The binder covered an exposed β-strand edge on a bacterial acyl-CoA thioesterase, together with the neighboring sheet face and loops. This surface offered free backbone groups, charged side chains and small hydrophobic patches.

Target sequence: MAPPGATLSQLEHRVGFYETDAMGVVHHSNYLRFFERARALWLREHDRPYSEYMEMGLHFAVTRSEVDHHDSARFDDLLQVTAWAEWVRGASLRIAYSVACGARPIASGATEHASISSENGRVRRIPAEARGRLQALASPS

Starting minibinder, 65 residues: SREEAARALVERYRERYPGEIEAEFEEHEGRPAIVLIITQGRKEIILYFPVDWKEFTERDLRRLR

All structures and binding effects described here were predicted computationally rather than measured.

At the start, binder residues 42 to 48, mostly in strand 3, formed backbone hydrogen bonds with target H69, V67, S65 and T63. Each variant was made from, and compared with, the best design so far, called the working design.

## Variant 1: helix 1 and strand 3

A8V/R16L/K43R/I46F changed two noncontacting helix residues, along with K43, which grazed target residues 66 to 68, and I46, which paired with the backbone of target S65. When it was modeled, the complex was stabilized, and this became the working design.

R43 formed salt bridges with target E66 and D68, despite lying near target R64. F46 kept the pairing and packed against target L32 and S65. Either could have reinforced the paired strands.

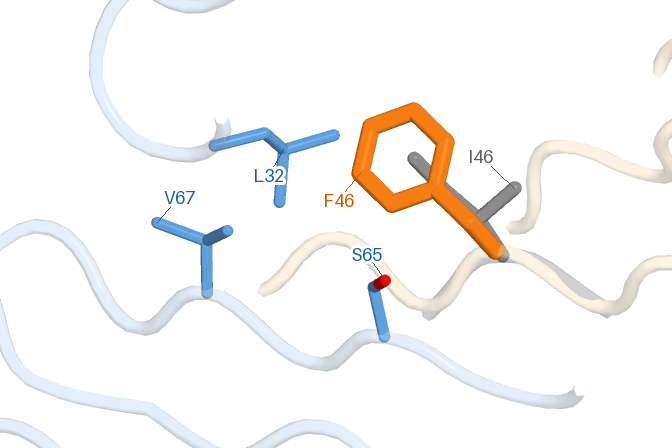
I46F beside target L32, S65 and V67, with the old side chain gray, the new one orange and target residues blue. Dashes in these pictures mark polar contacts in a single prediction; the text follows the consensus of the predictions, so the two can differ.

## Variant 2: along the pairing strand

R42P/F46L/L47F/Y48D replaced residues touching target H69 and H70 (R42), L32 and S65 (F46), R64 (L47), and V62 through S65 (Y48). It was predicted to be highly detrimental to binding.

No reliable pose emerged. Proline lacks a backbone NH and aspartate favors strands poorly, so the pairing may have suffered.

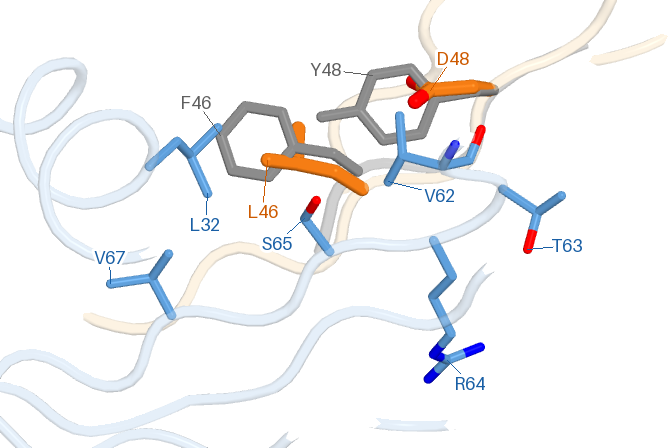
Y48D and F46L laid onto the earlier pose, near target L32 and V62 through S65.

## Variant 3: strands 1 and 2 and the terminus

E24S/E27M/I37L/R65D altered four residues without lasting target contacts. Given these replacements, the binder was expected to bind better, and all four were carried forward.

The pose shifted. D65 rested against target R89 and A91 and hydrogen-bonded to the target's G90, A91 and S92 backbone and S92 side chain. Binder D60 gained a salt bridge with target R122. A carboxylate plausibly suited this arginine-flanked loop better than another arginine, although the other replacements may have contributed.

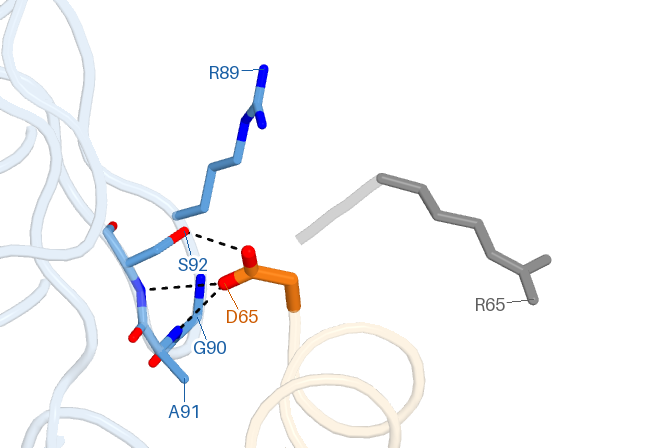
R65D beside target R89 through S92, with the old binder laid onto the new pose.

## Variant 4: the pairing strand and the terminus

In R42Y/E44L/F46Y/D65F, R42 had bonded to target H69 and H70, E44 to target H28, V67 and H69, and D65 to target residues 90 to 92, while F46 had covered target L32. In the model, the complex was greatly destabilized.

The binder could not be placed with confidence. Exchanging two hydrogen-bonding carboxylates for hydrophobic groups was one possible cause.

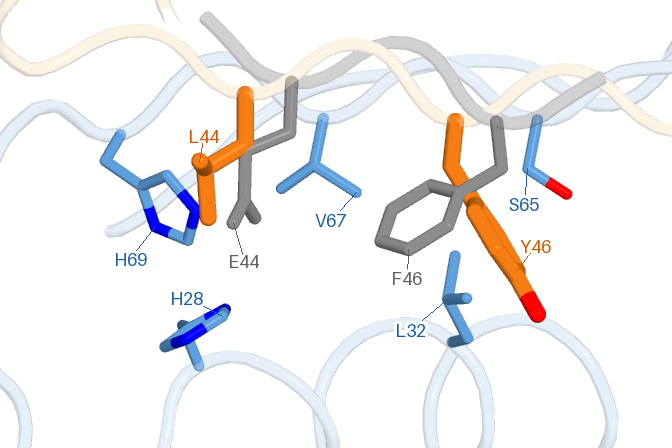
E44L and F46Y laid onto the earlier pose, near target H28, L32, S65 and H69.

## Variant 5: positions 42, 45 and 60

R42M/I45L/D60Y replaced R42 beside target H69 and H70, I45 lightly touching the target's edge strand, and D60 against target R122 and V123. The predicted effect on binding was strongly detrimental.

M42 kept its pairing but lost the bond to target H70, and L45 packed against target R64 and E66. Y60 made no lasting contact, and binder L61 and L64 lost packing, suggesting that helix 2 had loosened.

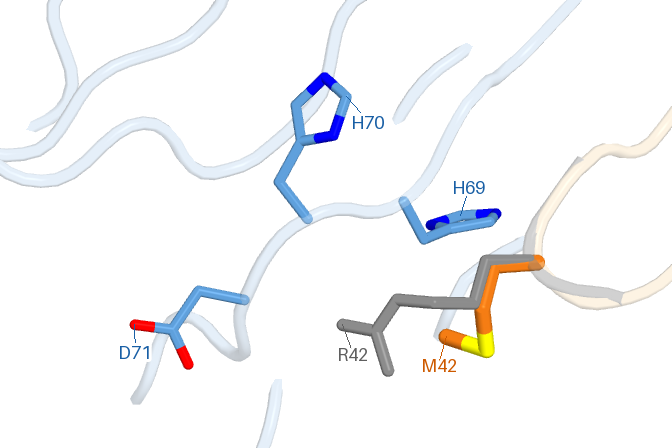
R42M beside target H69, H70 and D71.

## Variant 6: helix 2

Before T57G/D60L/L64D, T57 grazed target V123, D60 bridged to target R122, and L64 lay across target V123 through R125. With these changes, the binder was expected to bind worse.

G57 and L60 made no steady contacts, D64 only brushed target R89, and binder L61 lost its packing. Removing a hydrophobic side chain and a salt bridge while adding flexible glycine probably unseated the helix.

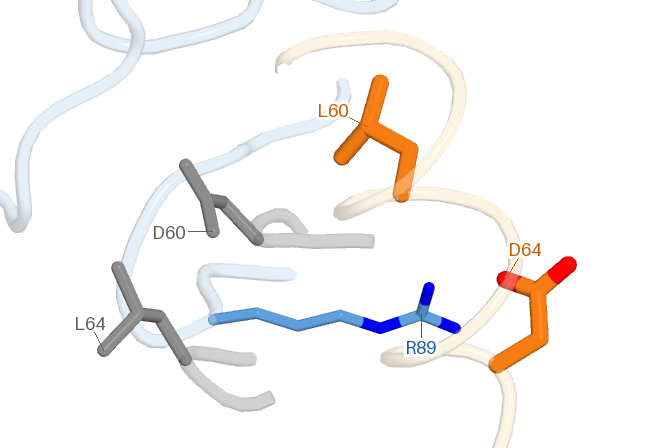
L64D and D60L with target R89, the old binder laid onto the new pose.

## Variant 7: positions 44, 46 and 60

E44K/F46Q/D60K reversed the charges facing target H28 and H69 (E44) and target R122 (D60), and removed the ring against target L32. Modeling showed a much less stable complex.

K44 and Q46 kept their backbone pairing, but the histidine hydrogen bonds and the packing with target L32 disappeared. K60 lost the salt bridge and merely grazed target V123. Backbone pairing apparently could not make up for mismatched side chains.

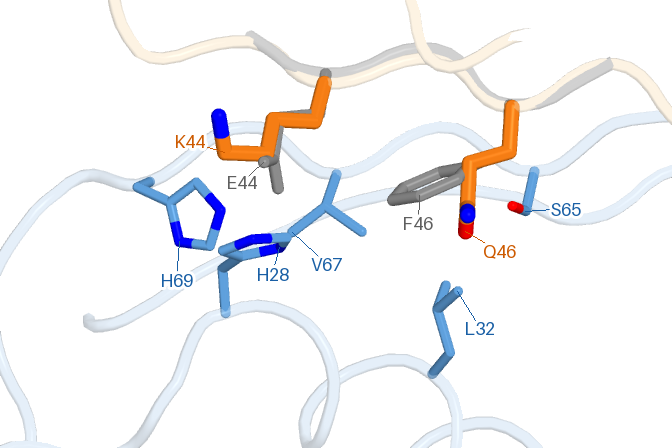
E44K and F46Q near target H28, L32, S65, V67 and H69.

## Variant 8: across the interface

E29R/R43M/L64E/D65S changed the partners of target A61 and V62 (E29), E66 and D68 (R43), V123 through R125 (L64), and R89 through S92 (D65). Applied to this binder, it was predicted to harm binding severely.

The binder adopted a different pose, with R29 bridging to target D68, M43 against target V62, and E64 and S65 out of contact. Too many anchors had probably been removed together to hold the earlier arrangement.

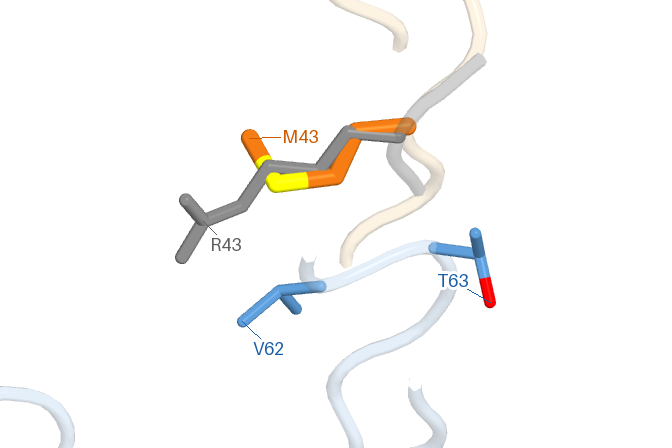
R43M with target V62 and T63, the old binder laid onto the new pose.

## Variant 9: positions 46, 57 and 64

In F46N/T57F/L64Y, F46 had packed against target L32 and S65, T57 had grazed target V123, and L64 had covered target V123 through R125. So modified, the binder was expected to bind better, and it became the working design.

F57 reached target T63, Y64 extended its packing to target A91, and binder R31 engaged target S118 and G121. N46 retained only backbone pairing. The added aromatic surface on helix 2 may have outweighed the ring lost at 46, which was evidently dispensable here.

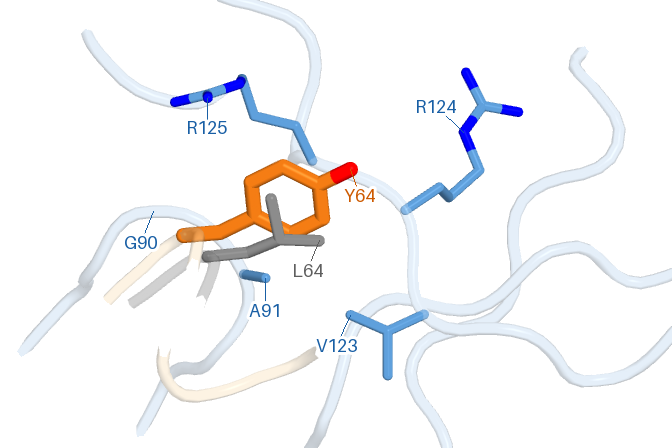
L64Y among target G90, A91 and V123 through R125.

## Variant 10: positions 17, 43, 48 and 61

Y17F/R43Q/Y48W/L61Q altered a hydrogen bond to target R64 (Y17), salt bridges to target E66 and D68 (R43), and packing against target V62 and T63 (Y48) and A91 (L61). When modeled, the complex was sharply destabilized.

The pose was too uncertain to read contacts from. The combined loss of a hydroxyl, a charge and a hydrophobic contact, or the bulk of tryptophan, could have been responsible.

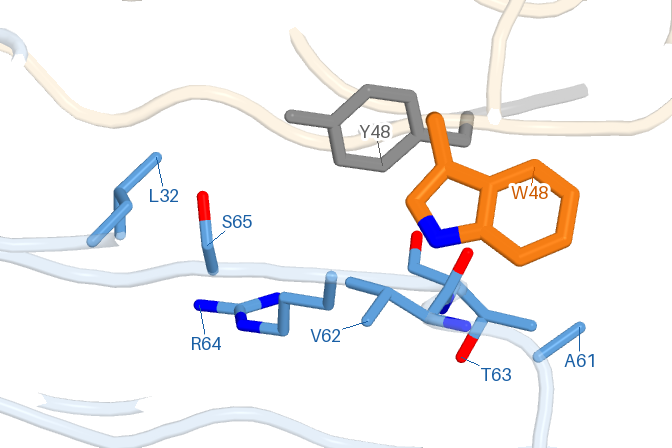
Y48W laid onto the earlier pose, near target L32 and A61 through S65.

## Variant 11: positions 43, 57 and 65

R43K/F57T/D65R restored three starting residues where the binder had touched target E66 and D68, T63, and R89 through S92, respectively. This was predicted to be very detrimental.

K43 formed no salt bridges despite its charge, suggesting that arginine's reach and forked tip mattered. T57 lost contact, and R65 gave up the loop hydrogen bonds and sat near target R89, which probably repelled it.

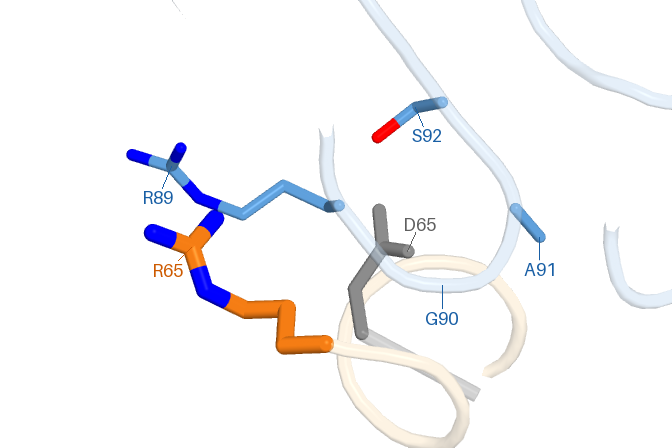
D65R beside target R89, G90, A91 and S92.

## Variant 12: positions 47, 56 and 64

L47I/F56G/Y64R replaced side chains packed against target R64 (L47), A114, I116 and V123 (F56), and A91 and V123 through R125 (Y64). The resulting binder was expected to bind less well.

I47 made only glancing contact and G56 none that lasted. R64 on the binder still reached target V123 and R125 but not A91 or R124. Uncovering the hydrophobic patch beneath the two rings was a likely cost.

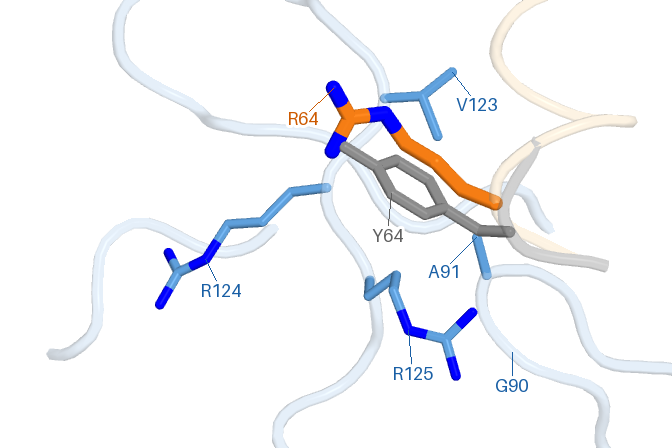
Y64R among target G90, A91 and V123 through R125.

## Variant 13: the pairing strand and position 60

Before R42Y/I45Q/L47N/D60K, R42 bonded to target H69 and H70, I45 and L47 together covered target R64 and E66, and D60 touched target V123. The modeled complex was far less stable.

No dependable pose was found, so contacts could not explain the result. Polar residues at 45 and 47 may have supported the strand less well.

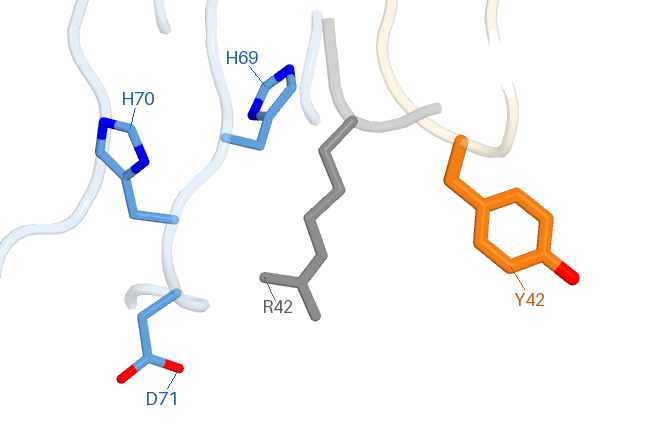
R42Y laid onto the earlier pose, beside target H69, H70 and D71.

## Variant 14: three rings and a leucine

Y17W/Y48N/F56I/L61I changed the partners of target R64 (Y17), V62 and T63 (Y48), A114, I116 and V123 (F56), and A91 (L61). It was computed to impair binding greatly.

W17 packed against target R64 without a hydrogen bond, N48 kept its pairing, and I56 only brushed target R122. Binder I61 and F57 took over the hydrophobic patch, while binder H28 and E29 lost hydrogen bonds. The rearranged packing apparently did not repay these losses.

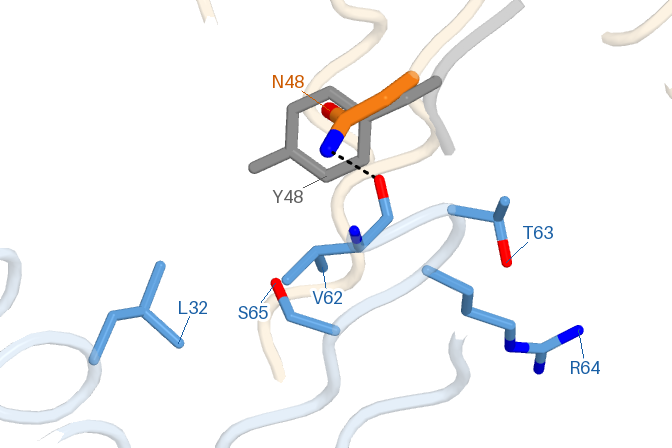
Y48N near target L32 and V62 through S65.

## Variant 15: positions 31, 42, 56 and 65

In R31L/R42H/F56L/D65G, the old residues had touched target S118 and G121 (R31), H69 and H70 (R42), the patch around I116 (F56), and R89 through S92 (D65). Given this set, the binder was expected to bind much worse.

L31 lost contact, H42 lost the bond to target H70, and L56 left the patch to F57. G65 still bonded to the loop, but through backbone alone. Leucine, like isoleucine, seemed a poor substitute for the ring at 56, although neither was tested alone.

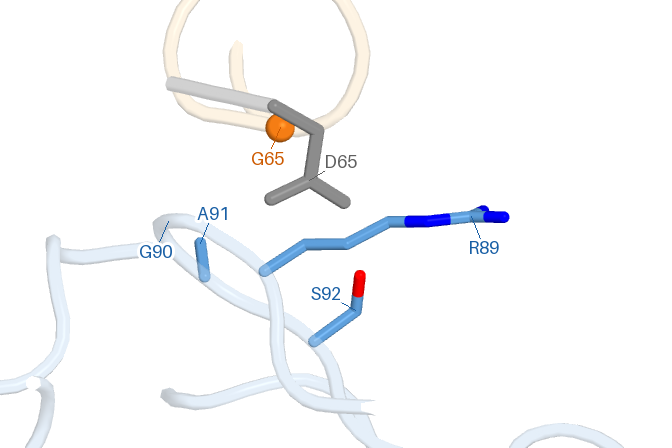
D65G beside target R89, G90, A91 and S92.

## Variant 16: strand 3 and the last two residues

E44R/N46I/Y64L/D65R replaced contacts with target H28 and V67 (E44), S65 (N46), A91 and V123 through R125 (Y64), and R89 through S92 (D65). On modeling, the complex was heavily destabilized.

The strand paired differently, R44 with target T63 and S65, and I46 with target S65 and V67. L64 moved to target R74, and R65 lost contact. Since I46 and L64 had both fitted the usual pairing earlier, the two charge reversals were the likelier cause.

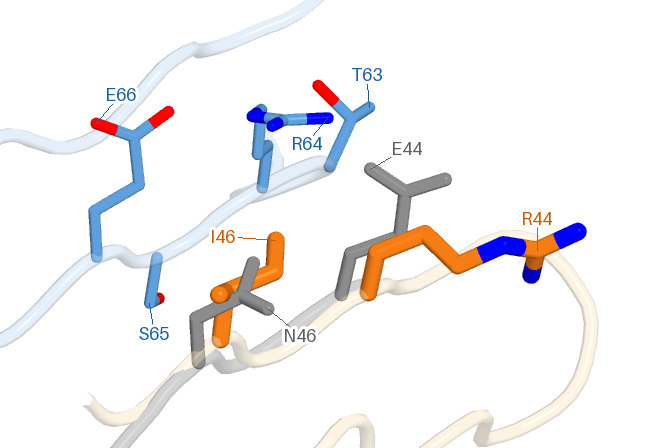
E44R and N46I with target T63 through E66, the old binder laid onto the new pose.

## Variant 17: strand 3 and its flanking loops

R42K/I45L/L47F/D52E made conservative changes opposite target H69 and H70 (R42), R64 and E66 (I45), R64 (L47) and, faintly, R122 (D52). It was predicted to be detrimental to binding.

K42 lost the bond to target H70, L45 kept only target E66, F47 stayed on target R64, and E52 made no steady contact. Binder R31 also disengaged. Several small losses probably added up, even with charge and hydrophobicity preserved.

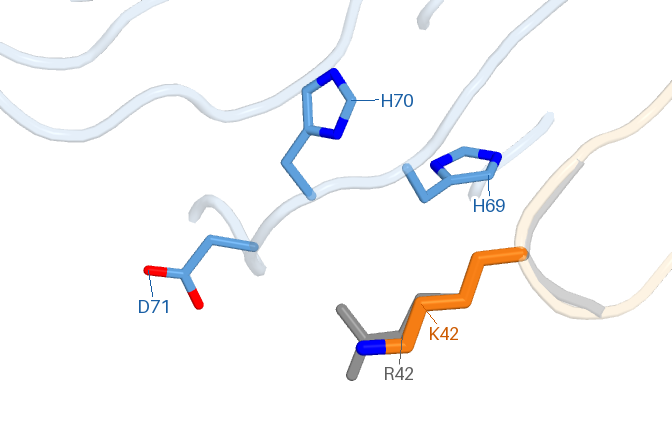
R42K beside target H69, H70 and D71.

## Variant 18: strand 3 and helix 2

E44K/Y48I/F56W/L61M altered residues touching target H28 and V67 (E44), V62 and T63 (Y48), the patch around I116 (F56), and A91 (L61). With these replacements, far weaker binding was expected.

K44 lost the hydrogen bond to target H28, and I48 no longer covered target V62. W56 lay against target R122, perhaps too large for the patch. Added packing by M61 and F57 on target V123 apparently did not compensate.

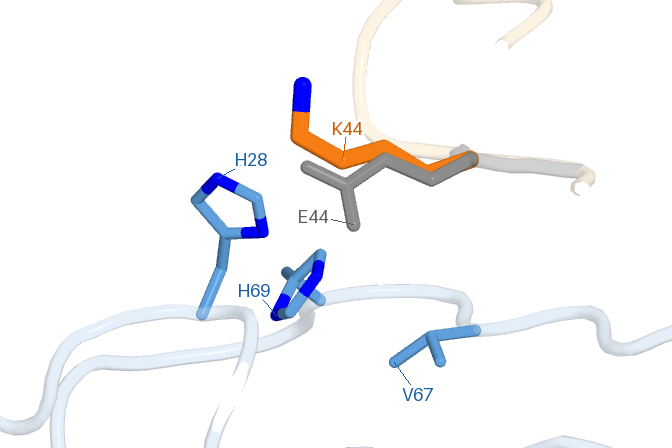
E44K near target H28, V67 and H69.

## Variant 19: positions 48, 57, 64 and 65

Before Y48M/F57Y/Y64E/D65E, Y48 and F57 both touched target T63, while Y64 and D65 held the target loops around V123 and A91. When the variant was modeled, the complex was strongly destabilized.

M48 preserved the strand contacts, but Y57, E64 and E65 had no lasting partners, and binder F56 left target I116. A charge in place of the ring at 64, or a longer acid at 65, may have dislodged the end of the binder.

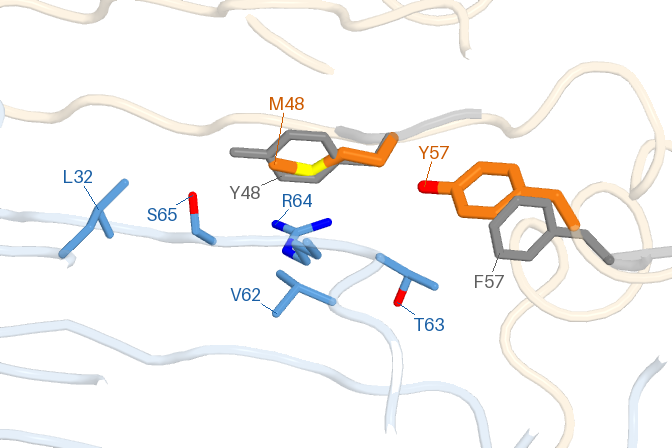
Y48M and F57Y near target L32 and V62 through S65.

## What the predictions favored

Variant 9 was the best design overall, with a confidently modeled interface and far better predicted binding than the start. It carried A8V/R16L/E24S/E27M/I37L/K43R/I46N/T57F/L64Y/R65D.

Final sequence: SREEAARVLVERYRELYPGEIEASFEMHEGRPAIVLLITQGRREINLYFPVDWKEFFERDLRRYD

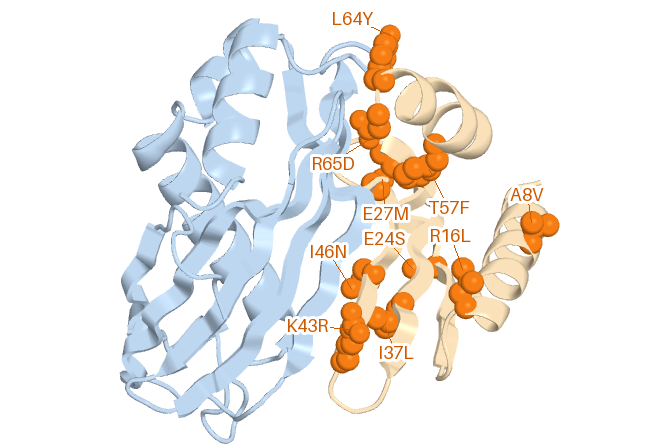
The final complex, with the target pale blue, the binder pale orange and side chains differing from the start as orange spheres.

Because replacements always came in groups, preferences at single positions remained inferences. The predictions favored a binder strand paired with target T63 through H69, carrying arginine at 42, arginine at 43 for target E66 and D68, and glutamate at 44 for target H28. Aliphatic residues at 45 and 47 and tyrosine at 48 completed the strand, while position 46 accepted quite different side chains.

On helix 2, they favored phenylalanine at 56 for target A114, I116 and V123, supported by F57, D60, L61 and Y64, and followed by a short acid at 65 for target R89 through S92. They disfavored variants with positive charge at binder positions 44, 60 or 65, either charge at 64, or a smaller or larger side chain at 56.